# Mutations at the interface of a minibinder and a Brevibacillus DUF6843 protein

The target was a DUF6843 domain-containing protein from Brevibacillus, possibly one domain of a longer chain. The site comprised an exposed β-strand with a neighbouring loop and helical residues.

Target sequence: MTIKTIVRIAIVWAILTVTGCSASNEKTNDLYLLPEGYEGIAYAFYNVKNAPPLTKEGDYDVYLMNEKGYFVTSTPDMEYGRITDKYYYIDKQGQRKPIQDGCVRALGTGGFSTSIGEPESIEIRYTGIEVTQTNCGKAFKEGENSTLAEDVDAVIDEILKEYEKASN

Starting minibinder, 86 residues: EPGVTTEIRVEALDDDGIIVSLEMTDPAKGRRREFTFAVRVDEEDRAAILARFGGVTVRISRAVYKKLRRARNNKERTEILAAAAQ

Predicted complex (target, then binder):
């Protein structure tokens, strides 16, 4: 191994590192459409059989939340990266009102999986936000003044009963 | 229940934050749950948490796991993590 060979390996490694950090993996680009007046936790659940695939609006994945504050899709996985999401209330006529960034905070991502027998395995991933109308500001963004705790496992159980049962 | 495990992994995020990943595995039922969140922490707590949990998967008690999953905000999450890191 010569010095010239070592330098070439290092250059290729640096190029691959830069390419691996391409812009396509840097942004979440999720569009949350919440029912008017919704307050609390909103989840998008991925990889759910018999759910519709995601729709796009420009470069954004659209989450049209139901009245229970969740959205379900058969799309296998979400995009990870820097949070660049947009948040709107949407009325029954489809009119949108932007939600101020101070009124929304990201909750994180999660997953549930089971391998109940070989022919069937379930893997659901999810991401979520909390929305407030009354506690907007820096404290809420940092997780203070949260008004809700919610058991996401109960929501997953409901989704599995509705969607995975139908797959048979 | 026997065989249920609860684990944590923490990664540094920027200069003032951490990414926290929780996992519960129940092999008897063939189930796994995971949850990941980011929090900002002060420098002292961040260093202690990363020293205890950073970069590797660590077994935690079900009580600590449940507290983290039930925490209402990042202040509670940070307090639970800092206490568990002692």
């Amino acid at each position: 191994m010569t010095i010239k060979t070592i330098v070439r390996i290092a250059i290729v490694w640096a190029i691959l590192t830069v390419t691996g950090c391409s812009a396509s993996n840097e942004k979440t680009n999720d569009l949350y459409l919440l029912p008017e007046g919704y307050e609390g936790i909103a989840y998008a659940f991925y990889n759910v059989k018999n759910a519709p695939p995601l729709t796009k609006e420009g470069d954004y994945d659209v989450y049209l939340m139901n009245e229970k504050g969740y959205f379900v899709t058969s799309t296998p996985d979400m995009e990870y990266g820097r949070i660049t999401d947009k948040y709107y209330y949407i009325d029954k006529q489809g009119q949108r009102k932007p939600i101020q960034d101070g009124c929304v905070r990201a909750l994180g991502t999660g997953g549930f999986s089971t391998s109940i027998g070989e022919p069937e395995s379930i893997e659901i991933r999810y991401t979520g936000i909390e929305v407030t109308q009354t506690n907007c500001g820096k404290a809420f963004k940092e997780g203070e003044n949260s008004t809700l705790a919610e058991d996401v496992d109960a929501v997953i159980d409901e989704i599995l009963k509705e969607y995975e049962k139908a797959s048979n | 229940e026997p065989g249920v495990t609860t684990e944590i992994r923490v990664e540094a995020l920027d200069d003032d934050g951490i990414i926290v990943s929780l996992e519960m595995t129940d092999p008897a039922k063939g189930r796994r749950r995971e949850f990941t969140f980011a929090v900002r922490v002060d420098e002292e707590d961040r260093a202690a948490i990363l020293a205890r949990f950073g970069g590797v998967t660590v077994r935690i008690s079900r009580a600590v796991y449940k507290k983290l999953r039930r925490a209402r905000n990042n202040k509670e999450r940070t307090e639970i993590l800092a206490a568990a890191a002692q």

Initially, the binder's third strand paired with target residues Thr109 to Ser115, while binder residues 72 to 74 met the target between Glu142 and Ser146. All structures and outcomes here came from computational prediction, and none was measured in an assay. Each design was compared with the parent sequence, meaning the best obtained up to that point.

## 1. Phe35Gln and Arg40Lys

In the binder's third strand, Phe35 rested against target Thr109 and Tyr126, while Arg40 had no stable contact. Together, the mutations were predicted to enhance affinity greatly, and this design became the parent sequence.

Gln35 only grazed target Thr109 and Gly110, and Lys40 grazed Glu142. The binder repositioned, and its Arg69 gained a salt bridge to target Asp153. Removing the ring may have let the strand settle, although neither mutation was tested alone.

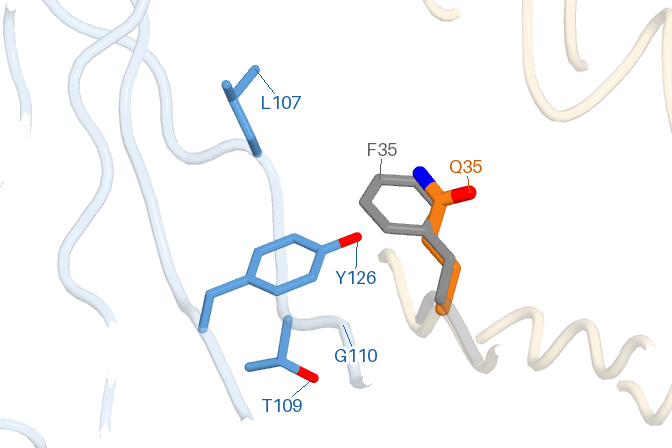
Phe35Gln near target Leu107, Thr109, Gly110 and Tyr126, with the old side chain gray, the new one orange and target residues blue. The close-ups each come from a single predicted structure, whose polar contacts are dashed; only those that persist from model to model count as bonds in the text.

## 2. Glu34Leu

Binder Glu34 lay against target Gly110 and Gly111, shared a backbone hydrogen bond with Gly111 and formed a salt bridge with Arg125. The Glu34Leu variant was predicted to bind far worse.

Leu34 kept the backbone bond but lost the salt bridge, contacting target Ile11 and Trp13 in an altered pose. The hydrophobic side chain may have drawn the binder into a less favorable position.

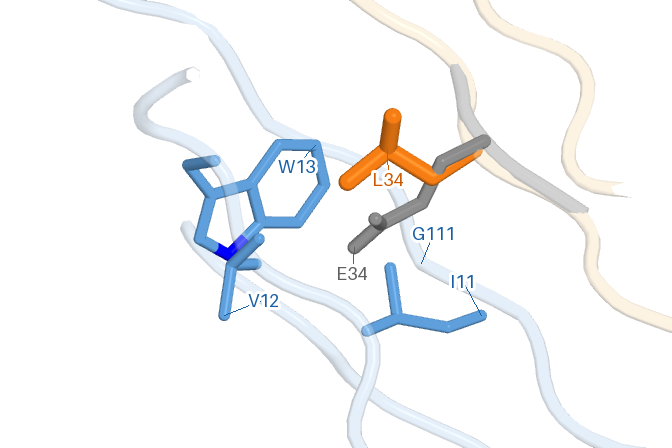
Glu34Leu near target Ile11, Val12, Trp13 and Gly111, with the old binder superimposed on the new pose.

## 3. Arg31Pro and Arg72Gln

Binder Arg31, in the pairing strand, lightly touched target Phe112 to Thr114, and the loop residue Arg72 brushed Arg105, Ser146, Leu148 and Ala149. With both mutations, the modelled binder engaged the target far less readily.

No reliable pose emerged. Proline lacks an amide hydrogen and distorts strands, making it the likelier cause, but Gln72 could have contributed.

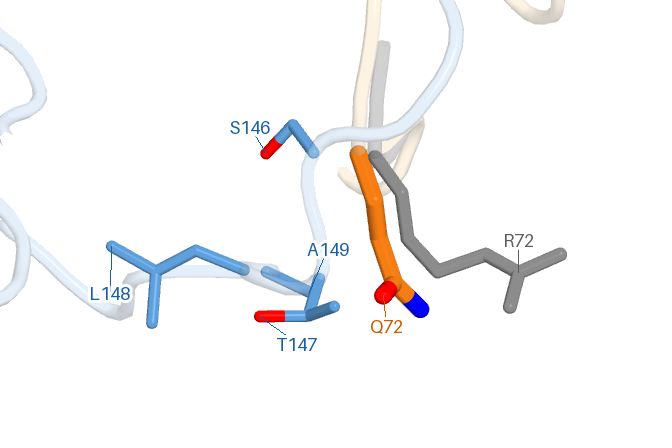
Arg72Gln near target Ser146 to Ala149, with the variant superimposed on the earlier design's pose.

## 4. Lys29Asn, Arg31Asn and Glu34Tyr

Binder Lys29, in a loop, grazed target Thr114 and Ile116; Arg31 grazed Phe112 to Thr114; and Glu34 paired with Arg125. The combination left the predicted interaction essentially unchanged and was not retained.

Both asparagines hydrogen-bonded to target Thr114, while Tyr34 covered Gly110 to Phe112 and bonded to Glu123. These gains perhaps offset losing the Arg125 salt bridge and the backbone bond from binder Gly30 to target Ser115.

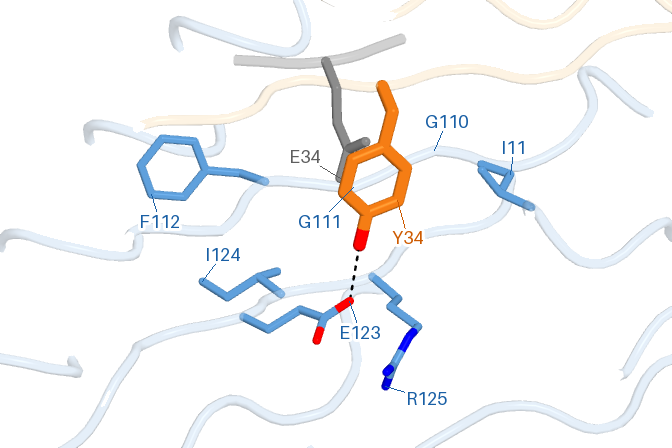
Glu34Tyr near target Gly110 to Phe112, Glu123 and Arg125.

## 5. Thr36Gln and Lys40Gln

Binder Thr36 paired through its backbone with target Thr109, and Lys40 lightly contacted Glu142. Relative to the parent sequence, the two mutations were predicted to reduce affinity.

Gln36 kept the pairing, but the glutamines reached target Ile9 and Ile11, and Thr2 and Ile3, respectively. The binder moved, and its Asn74 lost hydrogen bonds to target Glu142 and Gly143, which the new packing apparently did not replace.

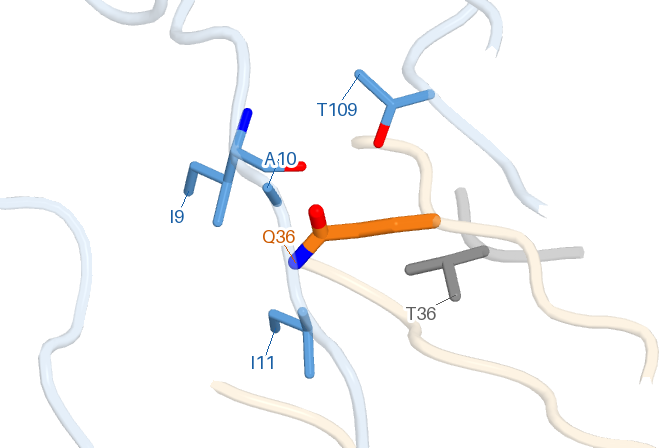
Thr36Gln near target Ile9, Ala10, Ile11 and Thr109.

## 6. Glu34Gln

This mutation neutralized binder Glu34, the partner of target Arg125, while preserving its length. The variant was predicted to bind about as well and was set aside.

Gln34 kept the backbone bond to target Gly111 and touched Ile11, while binder Leu13 and Asp14 gained contacts near the target's N-terminus. The salt bridge therefore seemed replaceable, so its loss alone probably did not explain the leucine result.

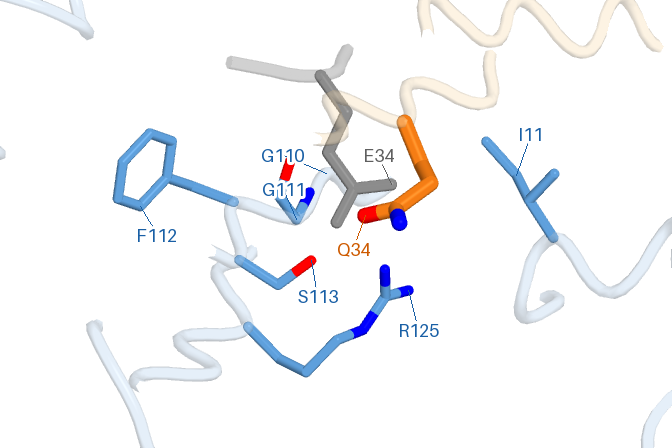
Glu34Gln near target Ile11, Gly110 to Ser113 and Arg125.

## 7. Arg33Glu

Binder Arg33 lay on target Phe112 and formed a salt bridge with Asp153. After the charge reversal, the modelled binder engaged the target much as before, and Arg33 was kept.

Glu33 lost both interactions and sat near the like-charged target Asp153. The contacts did not explain this tolerance.

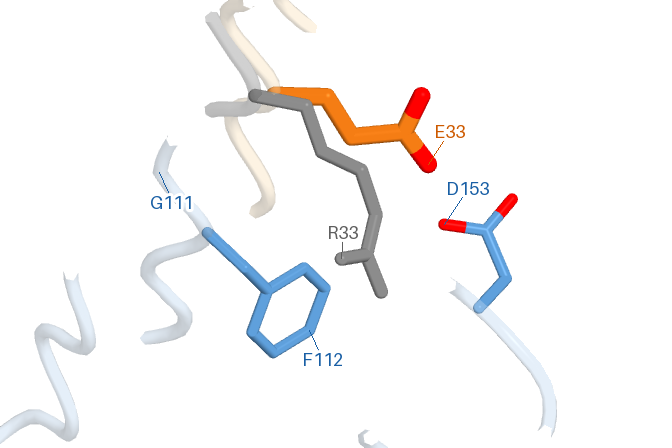
Arg33Glu near target Gly111, Phe112 and Asp153, with the old binder superimposed on the new pose.

## 8. Glu34Asp

Binder Glu34, which lay across target Gly110 and Gly111 to reach Arg125, was shortened by one methylene group. This strengthened the predicted interaction, and the design became the parent sequence.

Asp34 retained the strand pairing and salt bridge and added a hydrogen bond to the backbone of target Gly111. The shorter acid probably suited the exposed main chain of this glycine-rich stretch.

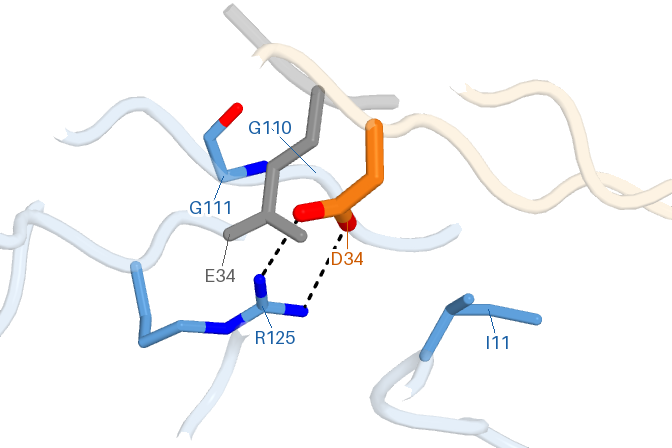
Glu34Asp near target Ile11, Gly110, Gly111 and Arg125.

## 9. Gln35Tyr

Binder Gln35 made only slight contact with target Thr109, Gly110 and Glu150. Gln35Tyr was predicted to reduce affinity sharply.

Tyr35 packed against target Tyr126 and hydrogen-bonded to Asp153, but the pose changed. Binder Asp34 lost its added bond to target Gly111, and Asn74 lost its hold on Gly143. The ring seemingly gained local contacts at the expense of the wider fit.

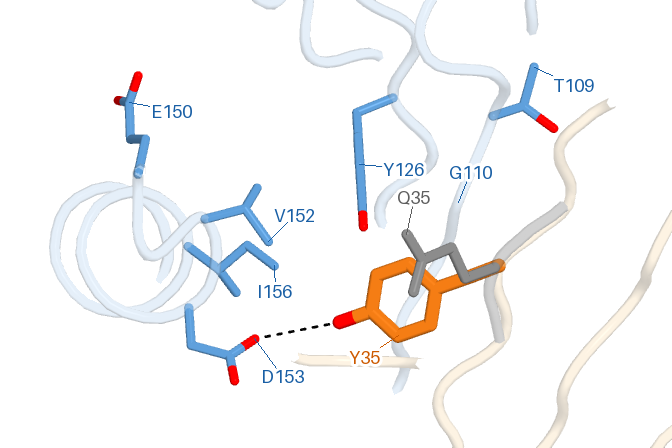
Gln35Tyr near target Thr109, Gly110, Tyr126, Glu150 and Asp153.

## 10. Leu13Gly, Arg72Phe and Arg77Lys

All three binder residues made marginal contacts: Leu13 in the first strand with target Thr5, Arg72 with Ser146 to Leu148, and Arg77 in the third helix with Glu150. The triple variant was predicted to bind worse.

Gly13 and Lys77 had no stable contacts, and Phe72 merely skimmed the target loop. Binder Asn74 moved from target Gly143 to Glu142. Glycine might also have loosened the binder's sheet, but the effects could not be separated.

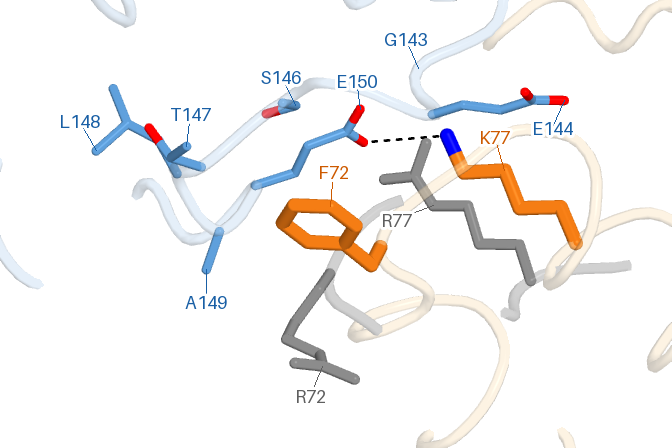
Arg72Phe and Arg77Lys near target Gly143, Glu144 and Ser146 to Glu150.

## 11. Asp34Tyr and Gln35Glu

Binder Asp34 engaged target Gly111 and Arg125, while Gln35 brushed Thr109, Gly110 and Glu150. With this pair of mutations, the modelled binder engaged the target less readily.

Tyr34 hydrogen-bonded to target Glu123 and Arg125, and Glu35 to Tyr126. Losing the aspartate's salt bridge and extra backbone contact, or placing an acid near target Glu150, could have outweighed these bonds.

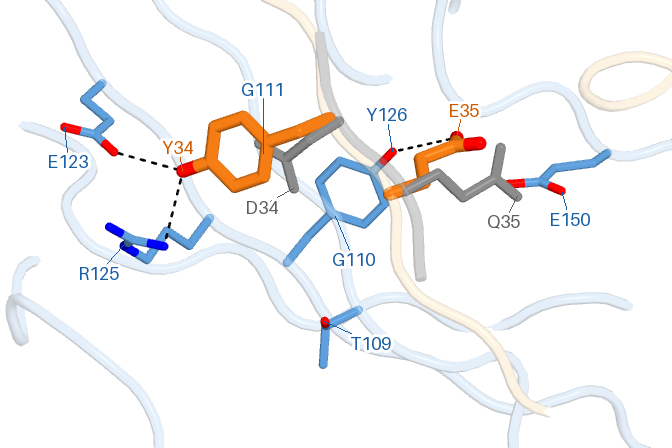
Asp34Tyr and Gln35Glu near target Gly110, Gly111, Glu123, Arg125, Tyr126 and Glu150.

## 12. Lys29Arg

Binder Lys29, just before the pairing strand, grazed target Thr114. Lys29Arg had little effect on the predicted interaction and was not carried forward.

Despite a change in pose, Arg29 only brushed target Thr114 and Ile116, consistent with a peripheral position.

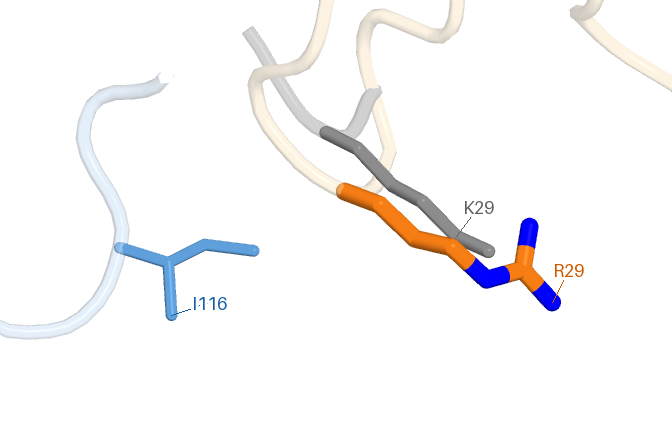
Lys29Arg near target Ile116.

## 13. Arg72Pro

Binder Arg72 lay loosely against target Ser146 to Leu148. Arg72Pro was predicted to enhance affinity, and the design became the parent sequence.

Pro72 packed against target Thr147, Leu148 and Ala149, and its backbone hydrogen-bonded to Arg105. Neighbouring binder Asn73 gained contact with target Asn145. The compact, rigid ring probably held the binder loop in a complementary shape.

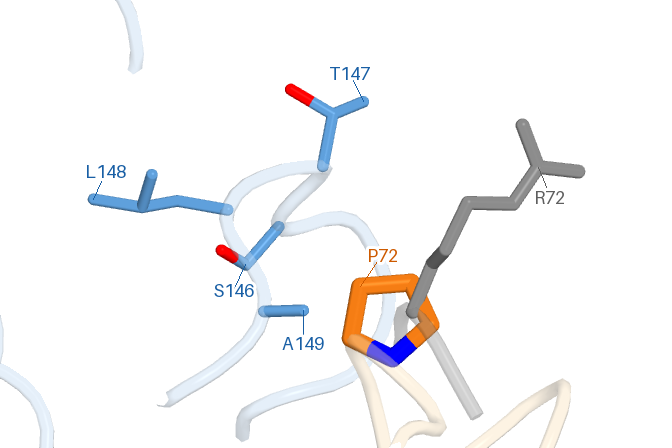
Arg72Pro near target Ser146 to Ala149.

## 14. Arg32Leu

Binder Arg32 paired through its backbone with target Ser113, and its charge lay close to Arg125. The Arg32Leu variant was predicted to bind far worse.

The complex could not be modelled with confidence. The parent's contacts did not explain this, since leucine should have permitted pairing and relieved the repulsion.

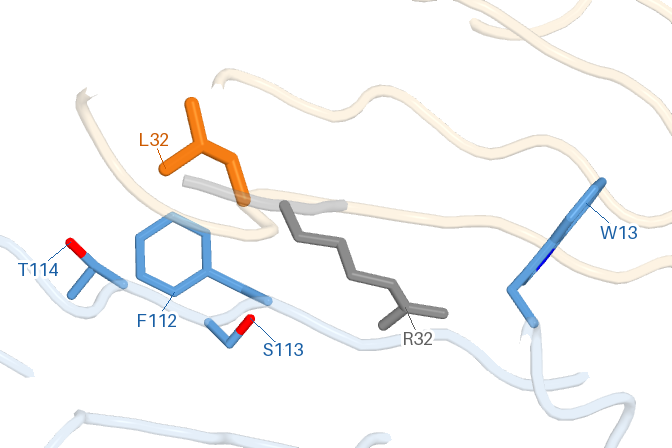
Arg32Leu near target Trp13 and Phe112 to Thr114, with the variant superimposed on the earlier design's pose.

## 15. Gly17His, Thr25Ile and Asn74Ser

Gly17 and Thr25, in the binder's second strand, had no stable target contacts, while Asn74, in its third helix, hydrogen-bonded to target Glu142 and Gly143. With all three mutations, the modelled binder engaged the target more readily, and this design became the parent sequence.

His17 hydrogen-bonded to target Glu142, Ser74 bonded to the Gly143 backbone, and Ile25 made no lasting contact. Binder Lys40 switched its salt bridge from target Glu142 to Glu144, and Gly30 gained pairing with Ile116. This polar network plausibly helped, although no single mutation could be credited.

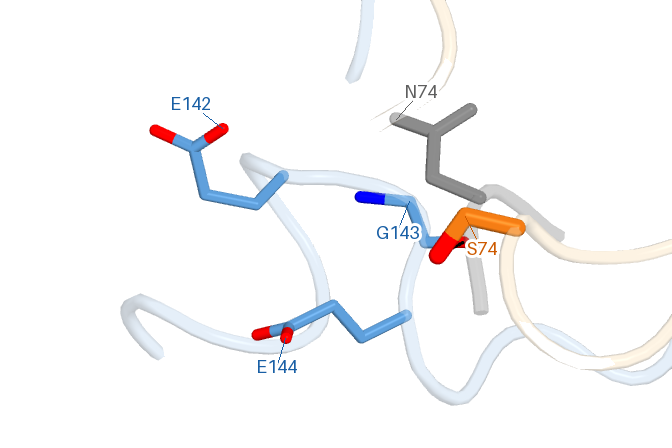
Asn74Ser near target Glu142, Gly143 and Glu144.

## 16. Glu23Ser, Gln35Phe and Val56Glu

Binder Glu23, in the second strand, and Val56, in a loop, had no stable target contacts, while Gln35 grazed target Thr109, Gly110, Tyr126 and Glu150. The combination greatly weakened the predicted interaction.

Ser23 and Glu56 made no steady contacts, and Phe35 packed against target Tyr126. The binder moved, breaking the bonds from its His17 to target Glu142 and from Gly30 to Ile116. The resemblance to Gln35Tyr implicated the ring, though the other mutations might have affected the fold.

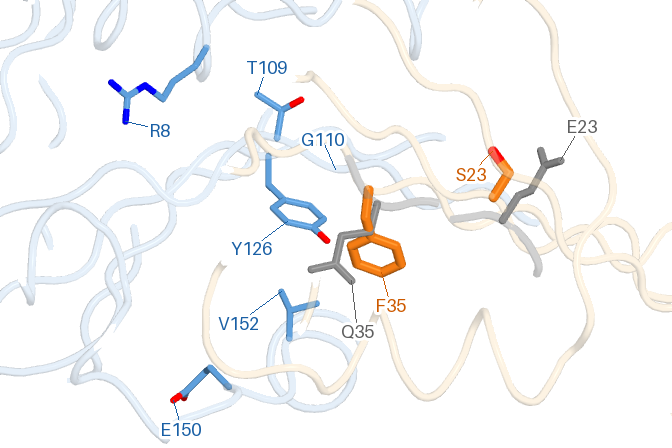
Gln35Phe and Glu23Ser near target Arg8, Thr109, Gly110, Tyr126, Glu150 and Val152.

## The best design and the target's preferences

Design 15 was best overall, with a confidently modelled interface and far stronger predicted binding than the start. It carried Gly17His, Thr25Ile, Glu34Asp, Phe35Gln, Arg40Lys, Arg72Pro and Asn74Ser.

Final sequence: EPGVTTEIRVEALDDDHIIVSLEMIDPAKGRRRDQTFAVKVDEEDRAAILARFGGVTVRISRAVYKKLRRAPNSKERTEILAAAAQ

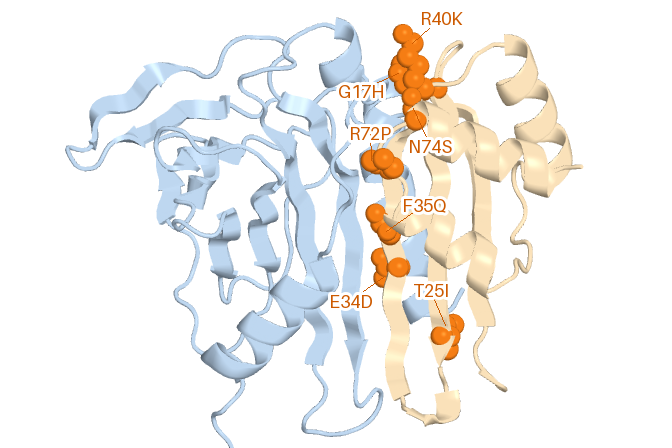
The final complex, with the target pale blue, the binder pale orange and side chains differing from the start as orange spheres.

The predictions favored a strand pairing binder residues 30, 32, 34 and 36 with the target backbone from Ile116 to Thr109. Along it, they preferred arginine at 32, a short acid at 34 to engage target Gly111 and Arg125, and glutamine at 35. At the target loop, they favored proline at binder position 72 against Thr147 and Leu148. The best design also placed polar His17, Lys40 and Ser74 against target Glu142 to Glu144, although these were never tested singly. Binder Arg33 and Arg69 both paired with target Asp153, but position 33 tolerated charge reversal, and position 29 also accepted substitutions.

The predictions argued against aromatic rings at binder position 35, leucine at 32 or 34 and, less certainly, proline within the pairing strand. They also disfavored new local packing that came at the cost of hydrogen bonds to the target backbone.